The target was the Smr domain of endonuclease MutS2 from Gemmatimonas aurantiaca.

Target sequence: VDVRGLRVDEVDDQVLQALDAAVRNDLRELRIIHGKGTGALRSRVSEMLKKDTRVTGFRLGAWNEGGAGVTVAELA

Starting minibinder sequence: PSLEDRAIAVMRRLAGKSKEYSSGYRSVARYLQGARTVSAKIRVAERLLDYQADVVDLLSEADRREIKAAGEDLLAELRRERQ

Structure prediction before any mutation:
Amino acid sequence: VDVRGLRVDEVDDQVLQALDAAVRNDLRELRIIHGKGTGALRSRVSEMLKKDTRVTGFRLGAWNEGGAGVTVAELA
Amino acid sequence: PSLEDRAIAVMRRLAGKSKEYSSGYRSVARYLQGARTVSAKIRVAERLLDYQADVVDLLSEADRREIKAAGEDLLAELRRERQ
């Protein structure tokens, strides 16, 4: 899911919808493109992922995955 | 130990401290170890410094200084070698 350019209050709905869809389709991970910027979107995404019980862990992308502009959520 | 080895060791140690930046530091360390020319190593050292800046808010003050110094020292050495 790509949340670049969204307001912080719009990010919640998009991330939740993407998590629901990923779990419904038995995906093992979800990639969330938030960009680098000031880190505000990255931080909001991190907060959401920490609270979601379907998320078993998360990390920033490797160099070939978009680096610090991408968060990879691992799913149960 | 070389400045390259020092930078790799620091990145690998940081990769073990937090899942959040683990893949970033592990991948940059892998690229540095695999680079075969001075020019390629310079590009990786520049990437190391960019990544440190990108995740600065996730690093402790001591870790910020250590990885920044490792990257800057390596880059300066490599630029002298290219001359």

All structures and binding outcomes were predicted by a computational model, not measured.

When S23A/R47T was introduced into the binder, predicted binding loosened. Ser23, on helix 2, had hydrogen-bonded to target Arg59, while Arg47, on helix 3, had rested against target Trp63. The variant could not be placed reliably, leaving the cause unclear, and the starting sequence remained the working design.

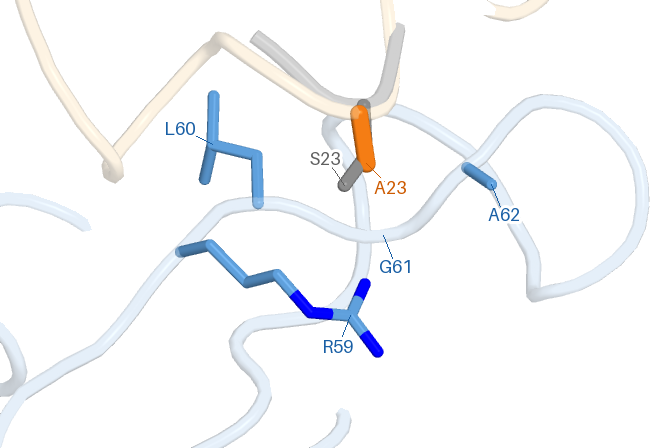
S23A is shown beside target Arg59 and Ala62, with the old side chain gray, the new one orange and target residues blue. These views use one predicted model apiece and draw its polar contacts as dashes; the discussion ignores those that don't recur across predictions.

The E20Q/S23Y/R47T variant was predicted to bind far worse and was set aside. Binder Glu20 had lain against target Phe58 and shared a backbone hydrogen bond with target Leu60. A tyrosine at position 23 may have crowded this strand, but no dependable complex emerged to show it.

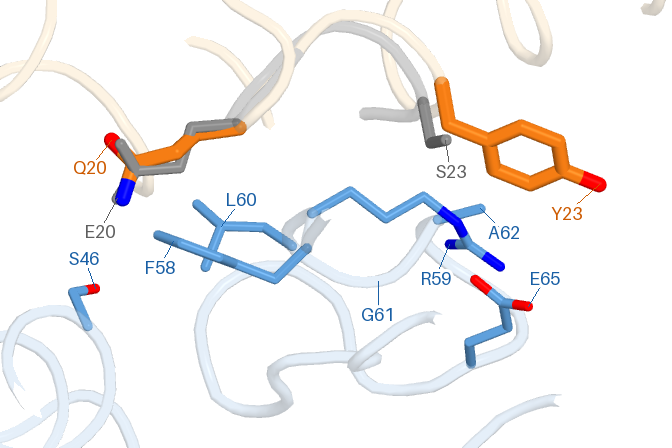
S23Y and E20Q are shown with target Phe58 through Ala62.

Under E20H/D54K, predicted binding was severely impaired, and the pair was dropped. Binder Asp54 had formed a salt bridge with target Lys36, so lysine could have turned attraction into repulsion. The binding geometry was uncertain, however, and the histidine may also have contributed.

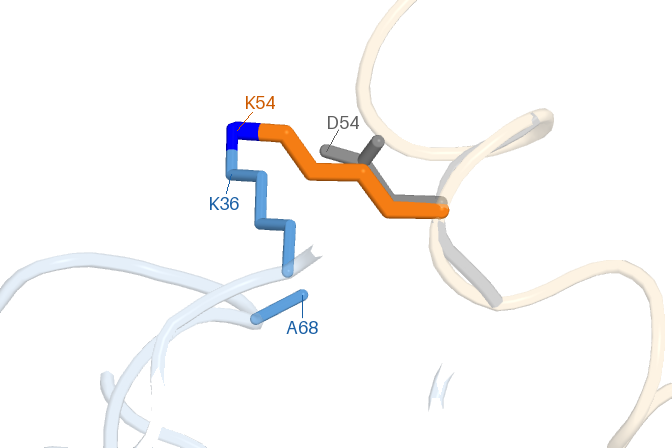
D54K is laid onto the earlier design's pose beside target Lys36 and Ala68.

As for Y21L, it helped predicted binding and entered the working design. Binder Tyr21 had made no consistent target contact, whereas leucine grazed target Leu60, and binder Lys19 now reached target Gly57. These small gains explained little, though the smaller side chain may have let helix 2 settle more comfortably.

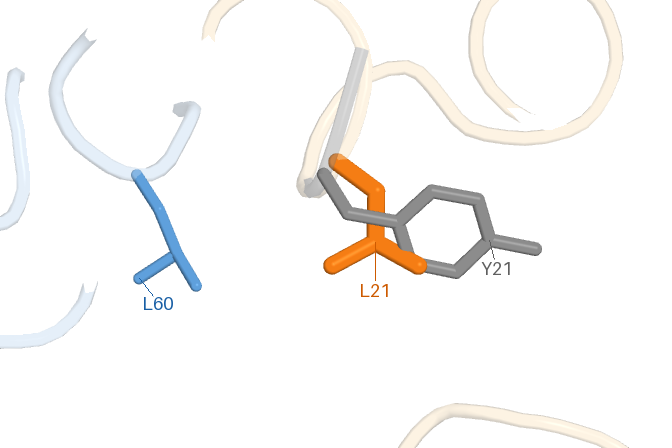
Y21L is shown beside target Leu60.

With V44I/R47K came looser predicted binding, and neither change was kept. Both new side chains still met target Trp63, and position 47 no longer held a positive charge near target Lys36. Binder Lys19 lost its contact with target Gly57, but the contacts offered no clear explanation.

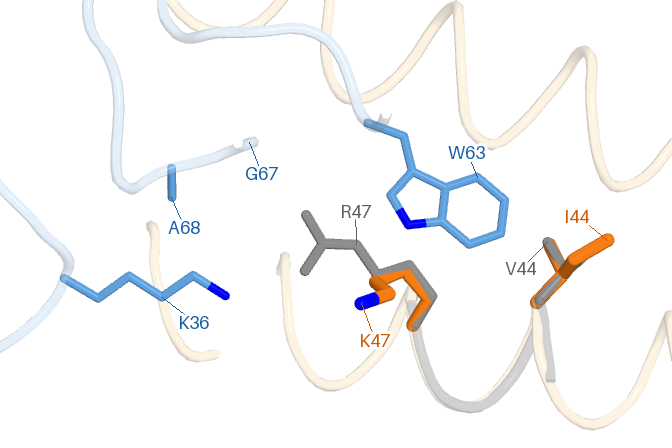
R47K and V44I are shown with target Lys36 and Trp63.

The L21E/D57E variant bound far worse in the model, found no reliable placement and was discarded. It put a charge where binder Leu21 had brushed target Leu60 and lengthened the acid that had paired with target Arg42. Either a poorly solvated carboxylate or a misaligned salt bridge could have been responsible.

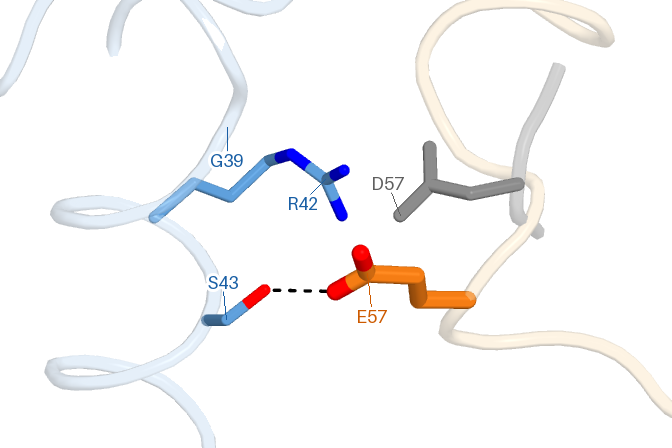
D57E is shown with target Gly39, Arg42 and Ser43.

Computed binding under R47W/Y51W was greatly impaired, and the working design stood. Binder Arg47 had lain against target Trp63, and binder Tyr51 against target Ala68. Two indole rings may have been too bulky here, although the modelled complex was too uncertain to confirm this.

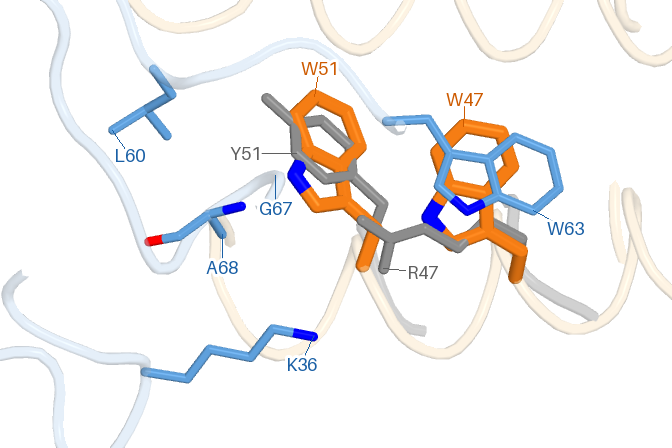
R47W and Y51W are laid onto the earlier design's pose near target Trp63 and Ala68.

In the case of S23A/V28G, predicted binding was helped greatly, and both changes were carried forward. Binder Ala23 gave up serine's hydrogen bond but stayed against target Arg59 and Ala62, while position 28 still only skimmed target Trp63. That tryptophan gained hydrogen bonds with binder Arg47 and the backbone of binder Gly24, plus contact with binder Leu48. Arg47 also no longer sat near the like charge of target Lys36. The smaller side chains plausibly allowed a closer fit, though neither could be credited alone.

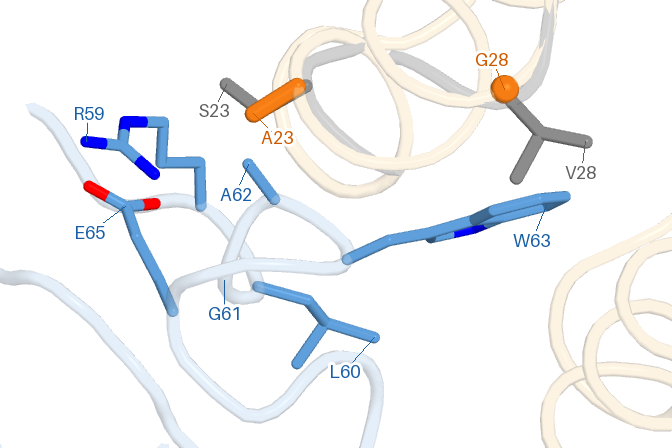
S23A and V28G are shown with target Arg59, Ala62 and Trp63.

Introducing S27Y/D57W/L58Q gave much looser predicted binding, and the variant was rejected. Binder Tyr27 spread over target Ala62 through Asn64 but lacked serine's hydrogen bond to the target backbone. Binder Trp57 replaced a salt bridge to target Arg42 with packing, and binder Gln58 lost leucine's contact with that arginine. Binder Tyr31 and Tyr51 also lost contacts, suggesting that the added bulk disturbed the wider fit.

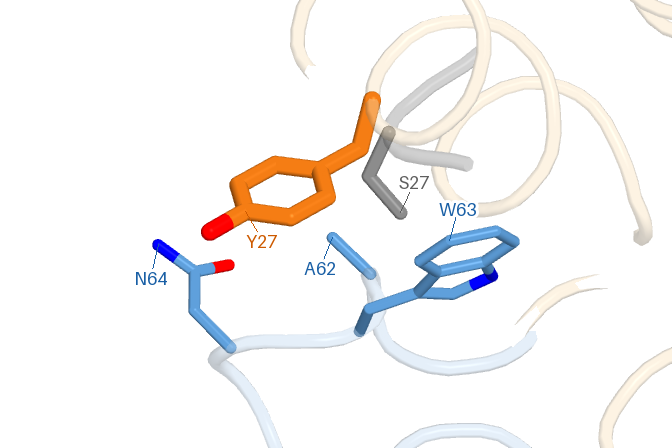
S27Y is shown with target Ala62, Trp63 and Asn64.

The R47Y/Y51Q variant was expected to bind far worse and was not retained. It removed the binder arginine that bonded to the backbone of target Trp63, along with the ring that covered target Trp63, Gly67 and Ala68. Without a trustworthy complex, the two losses could not be weighed separately.

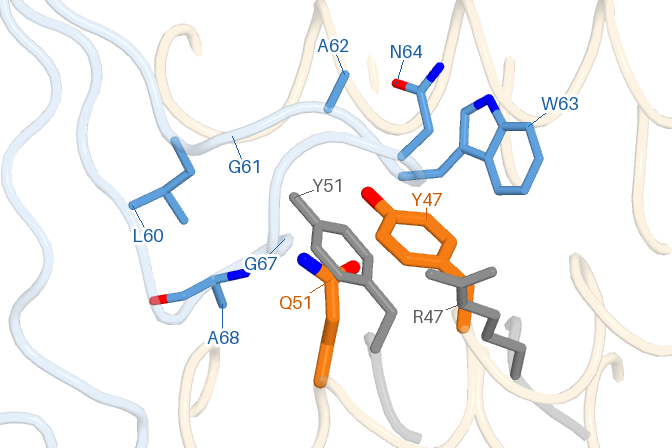
Y51Q and R47Y are shown with target Trp63, Gly67 and Ala68.

Predicted binding under E20M/G24L/V56A was improved, and all three changes joined the working design. Binder Met20 kept the backbone hydrogen bond to target Leu60 and extended its packing from target Phe58 to Arg42, Arg59 and Leu60. Binder Leu24 likewise kept its backbone bond while adding contact with target Trp63 and Gly67. Position 56 had no steady target contact before or after. The gain probably came from added nonpolar surface, although no change was tested alone.

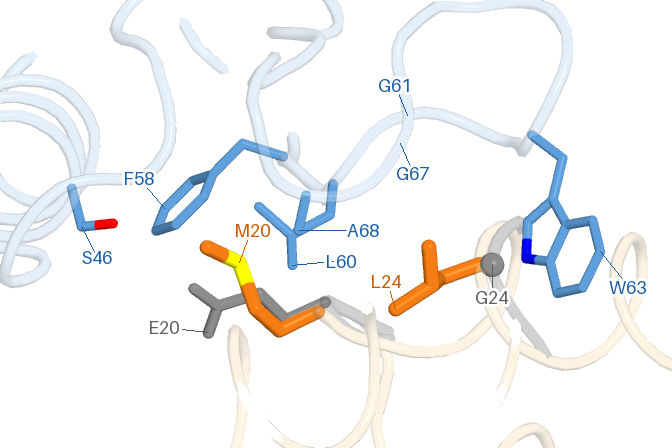
E20M and G24L are shown with target Phe58, Leu60, Trp63 and Gly67.

For its part, K19L/L58K hurt predicted binding and was dropped. Binder Leu19 could not maintain lysine's salt bridge to target Glu74, and target Arg42 lost contact with binder positions 20 and 58. A lysine at 58 was presumably a poor neighbor for that positive charge.

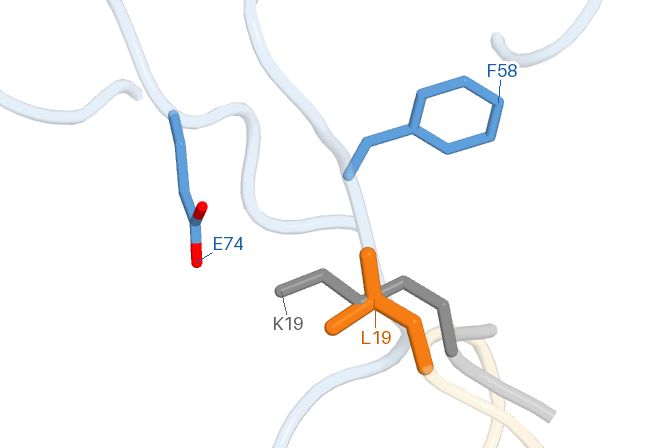
K19L is shown with target Phe58 and Glu74.

Once S27L/Y31W was introduced, predicted binding became much looser, and the pair was discarded. Binder Ser27 and Tyr31 had both touched target Trp63, and leucine could not supply serine's hydrogen bond to its backbone. Crowding was also possible, but the variant's placement remained unresolved.

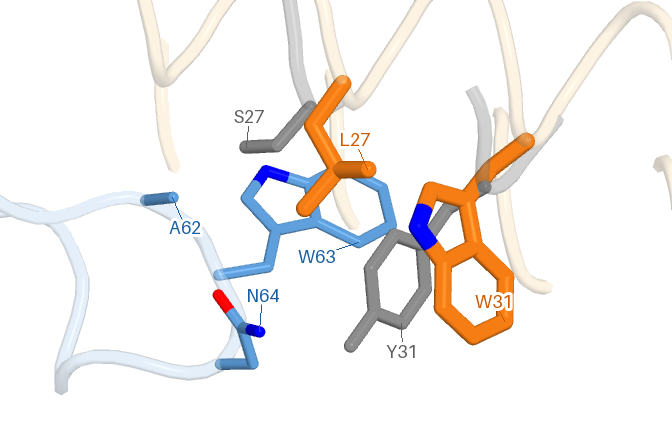
S27L and Y31W are shown with target Ala62, Trp63 and Asn64.

The M20Q/S27V/D54F variant was computed to bind far worse and was set aside. It made binder position 20 more polar, removed the hydroxyl at 27 and eliminated the acid paired with target Lys36. Any of these could have mattered, and no credible complex distinguished them.

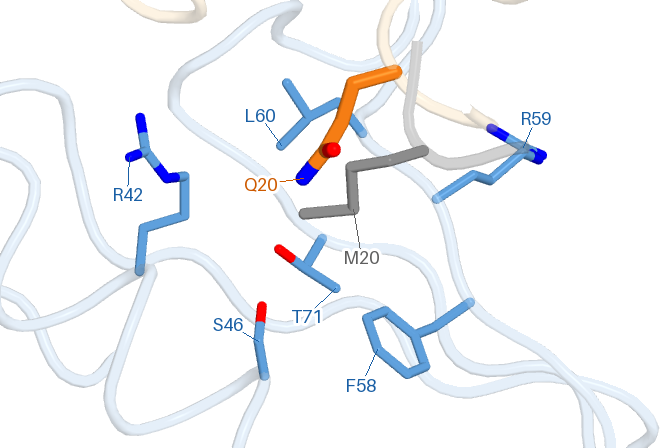
M20Q is laid onto the earlier design's pose near target Arg42, Phe58 and Leu60.

Under R47Y alone, predicted binding was severely impaired, so arginine stayed. Tyrosine still lay against target Trp63 but made no hydrogen bond to its backbone, and a new salt bridge between binder Asp50 and target Lys36 did not compensate. Arginine's long reach and polar tip therefore seemed to offer something that packing alone could not.

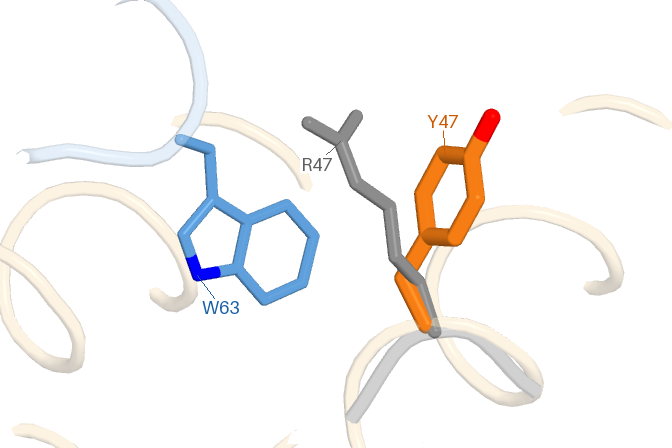
R47Y is shown beside target Trp63.

As for V44F/L58F, it hurt predicted binding greatly and was rejected. The phenylalanines retained their predecessors' partners, target Trp63 and Arg42 respectively. However, binder Met20 lost contact with target Arg42, while target Trp63 lost its hydrogen bond with binder Leu24 and its packing with binder Ser27. Larger rings on helix 3 may have pushed helix 2 out of position.

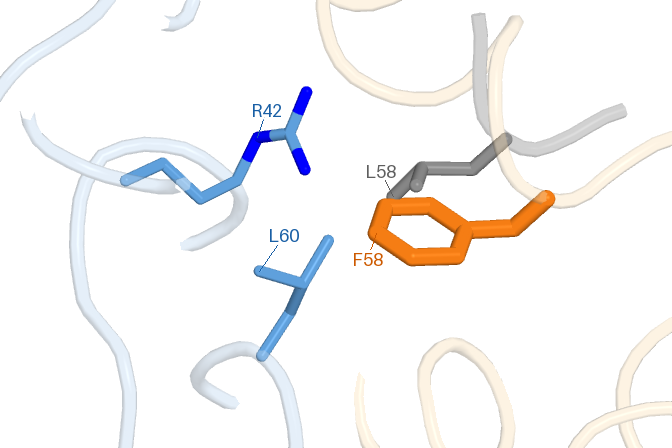
L58F is shown with target Arg42 and Leu60.

With K19P/S27G/V44I came much looser predicted binding, and the working design was unchanged. The salt bridge to target Glu74 vanished, and binder Gly27 made no lasting contact. Although binder Ile44 still met target Trp63, that residue lost its bond with binder Arg47 and its contact with binder Leu48. Proline and glycine may also have destabilized helix 2.

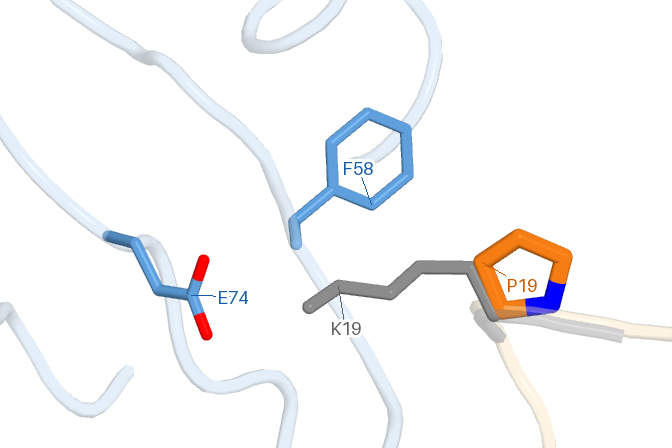
K19P is shown with target Phe58 and Glu74.

The K19L/L48I/L58R variant bound worse in the model and was not kept. Binder Ile48 preserved contact with target Trp63, but binder Arg47 lost its hydrogen bond there. The salt bridge to target Glu74 disappeared, and binder positions 20 and 58 parted from target Arg42, again consistent with repulsion between positive charges.

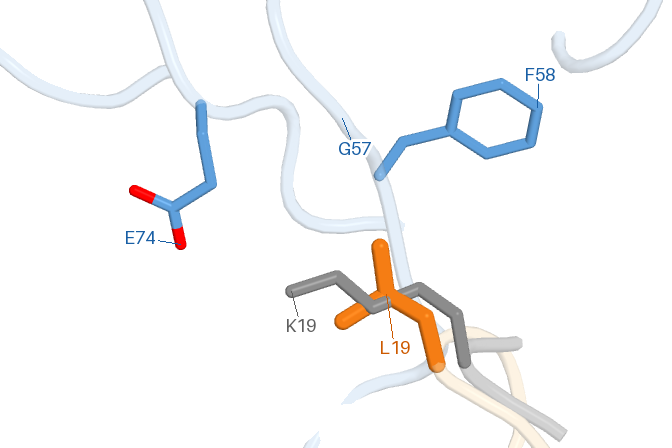
K19L is shown with target Gly57, Phe58 and Glu74.

The best design overall carried E20M/Y21L/S23A/G24L/V28G/V56A. It had a confidently modelled interface and was predicted to bind far better than the start.

Final sequence: PSLEDRAIAVMRRLAGKSKMLSALYRSGARYLQGARTVSAKIRVAERLLDYQADVADLLSEADRREIKAAGEDLLAELRRERQ

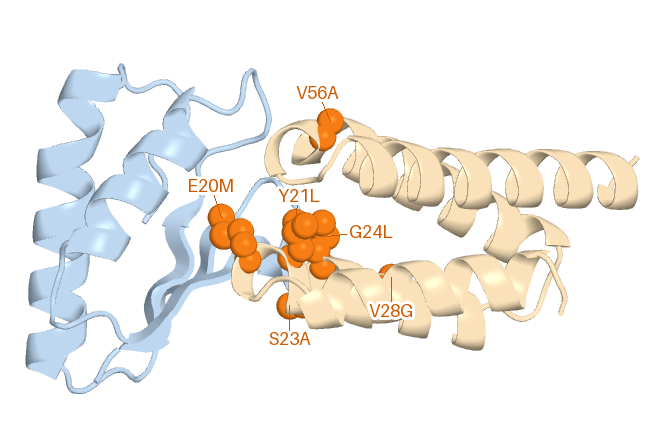
The final complex is shown with the target pale blue, the binder pale orange and side chains that differ from the start as orange spheres.

The predictions favored a binder that surrounded target Trp63 with Leu24, Tyr31, Val44, Leu48 and Tyr51, while binder Ser27 and Arg47 hydrogen-bonded to its backbone. Along the target strand from Phe58 to Ala62, they favored a flexible nonpolar side chain at binder position 20 and leucine at 21, with small residues at 23 and 28 taken together. The preferred design also matched charges, pairing binder Lys19, Asp54 and Asp57 with target Glu74, Lys36 and Arg42 respectively, and kept binder Leu58 against that arginine.

The predictions disfavored replacing binder Arg47 or Ser27, removing the salt bridges, placing a positive charge at 58 and adding larger aromatic rings to helix 3. Only Y21L and R47Y were tested singly, so the other preferences rested on combined changes and modelled contacts.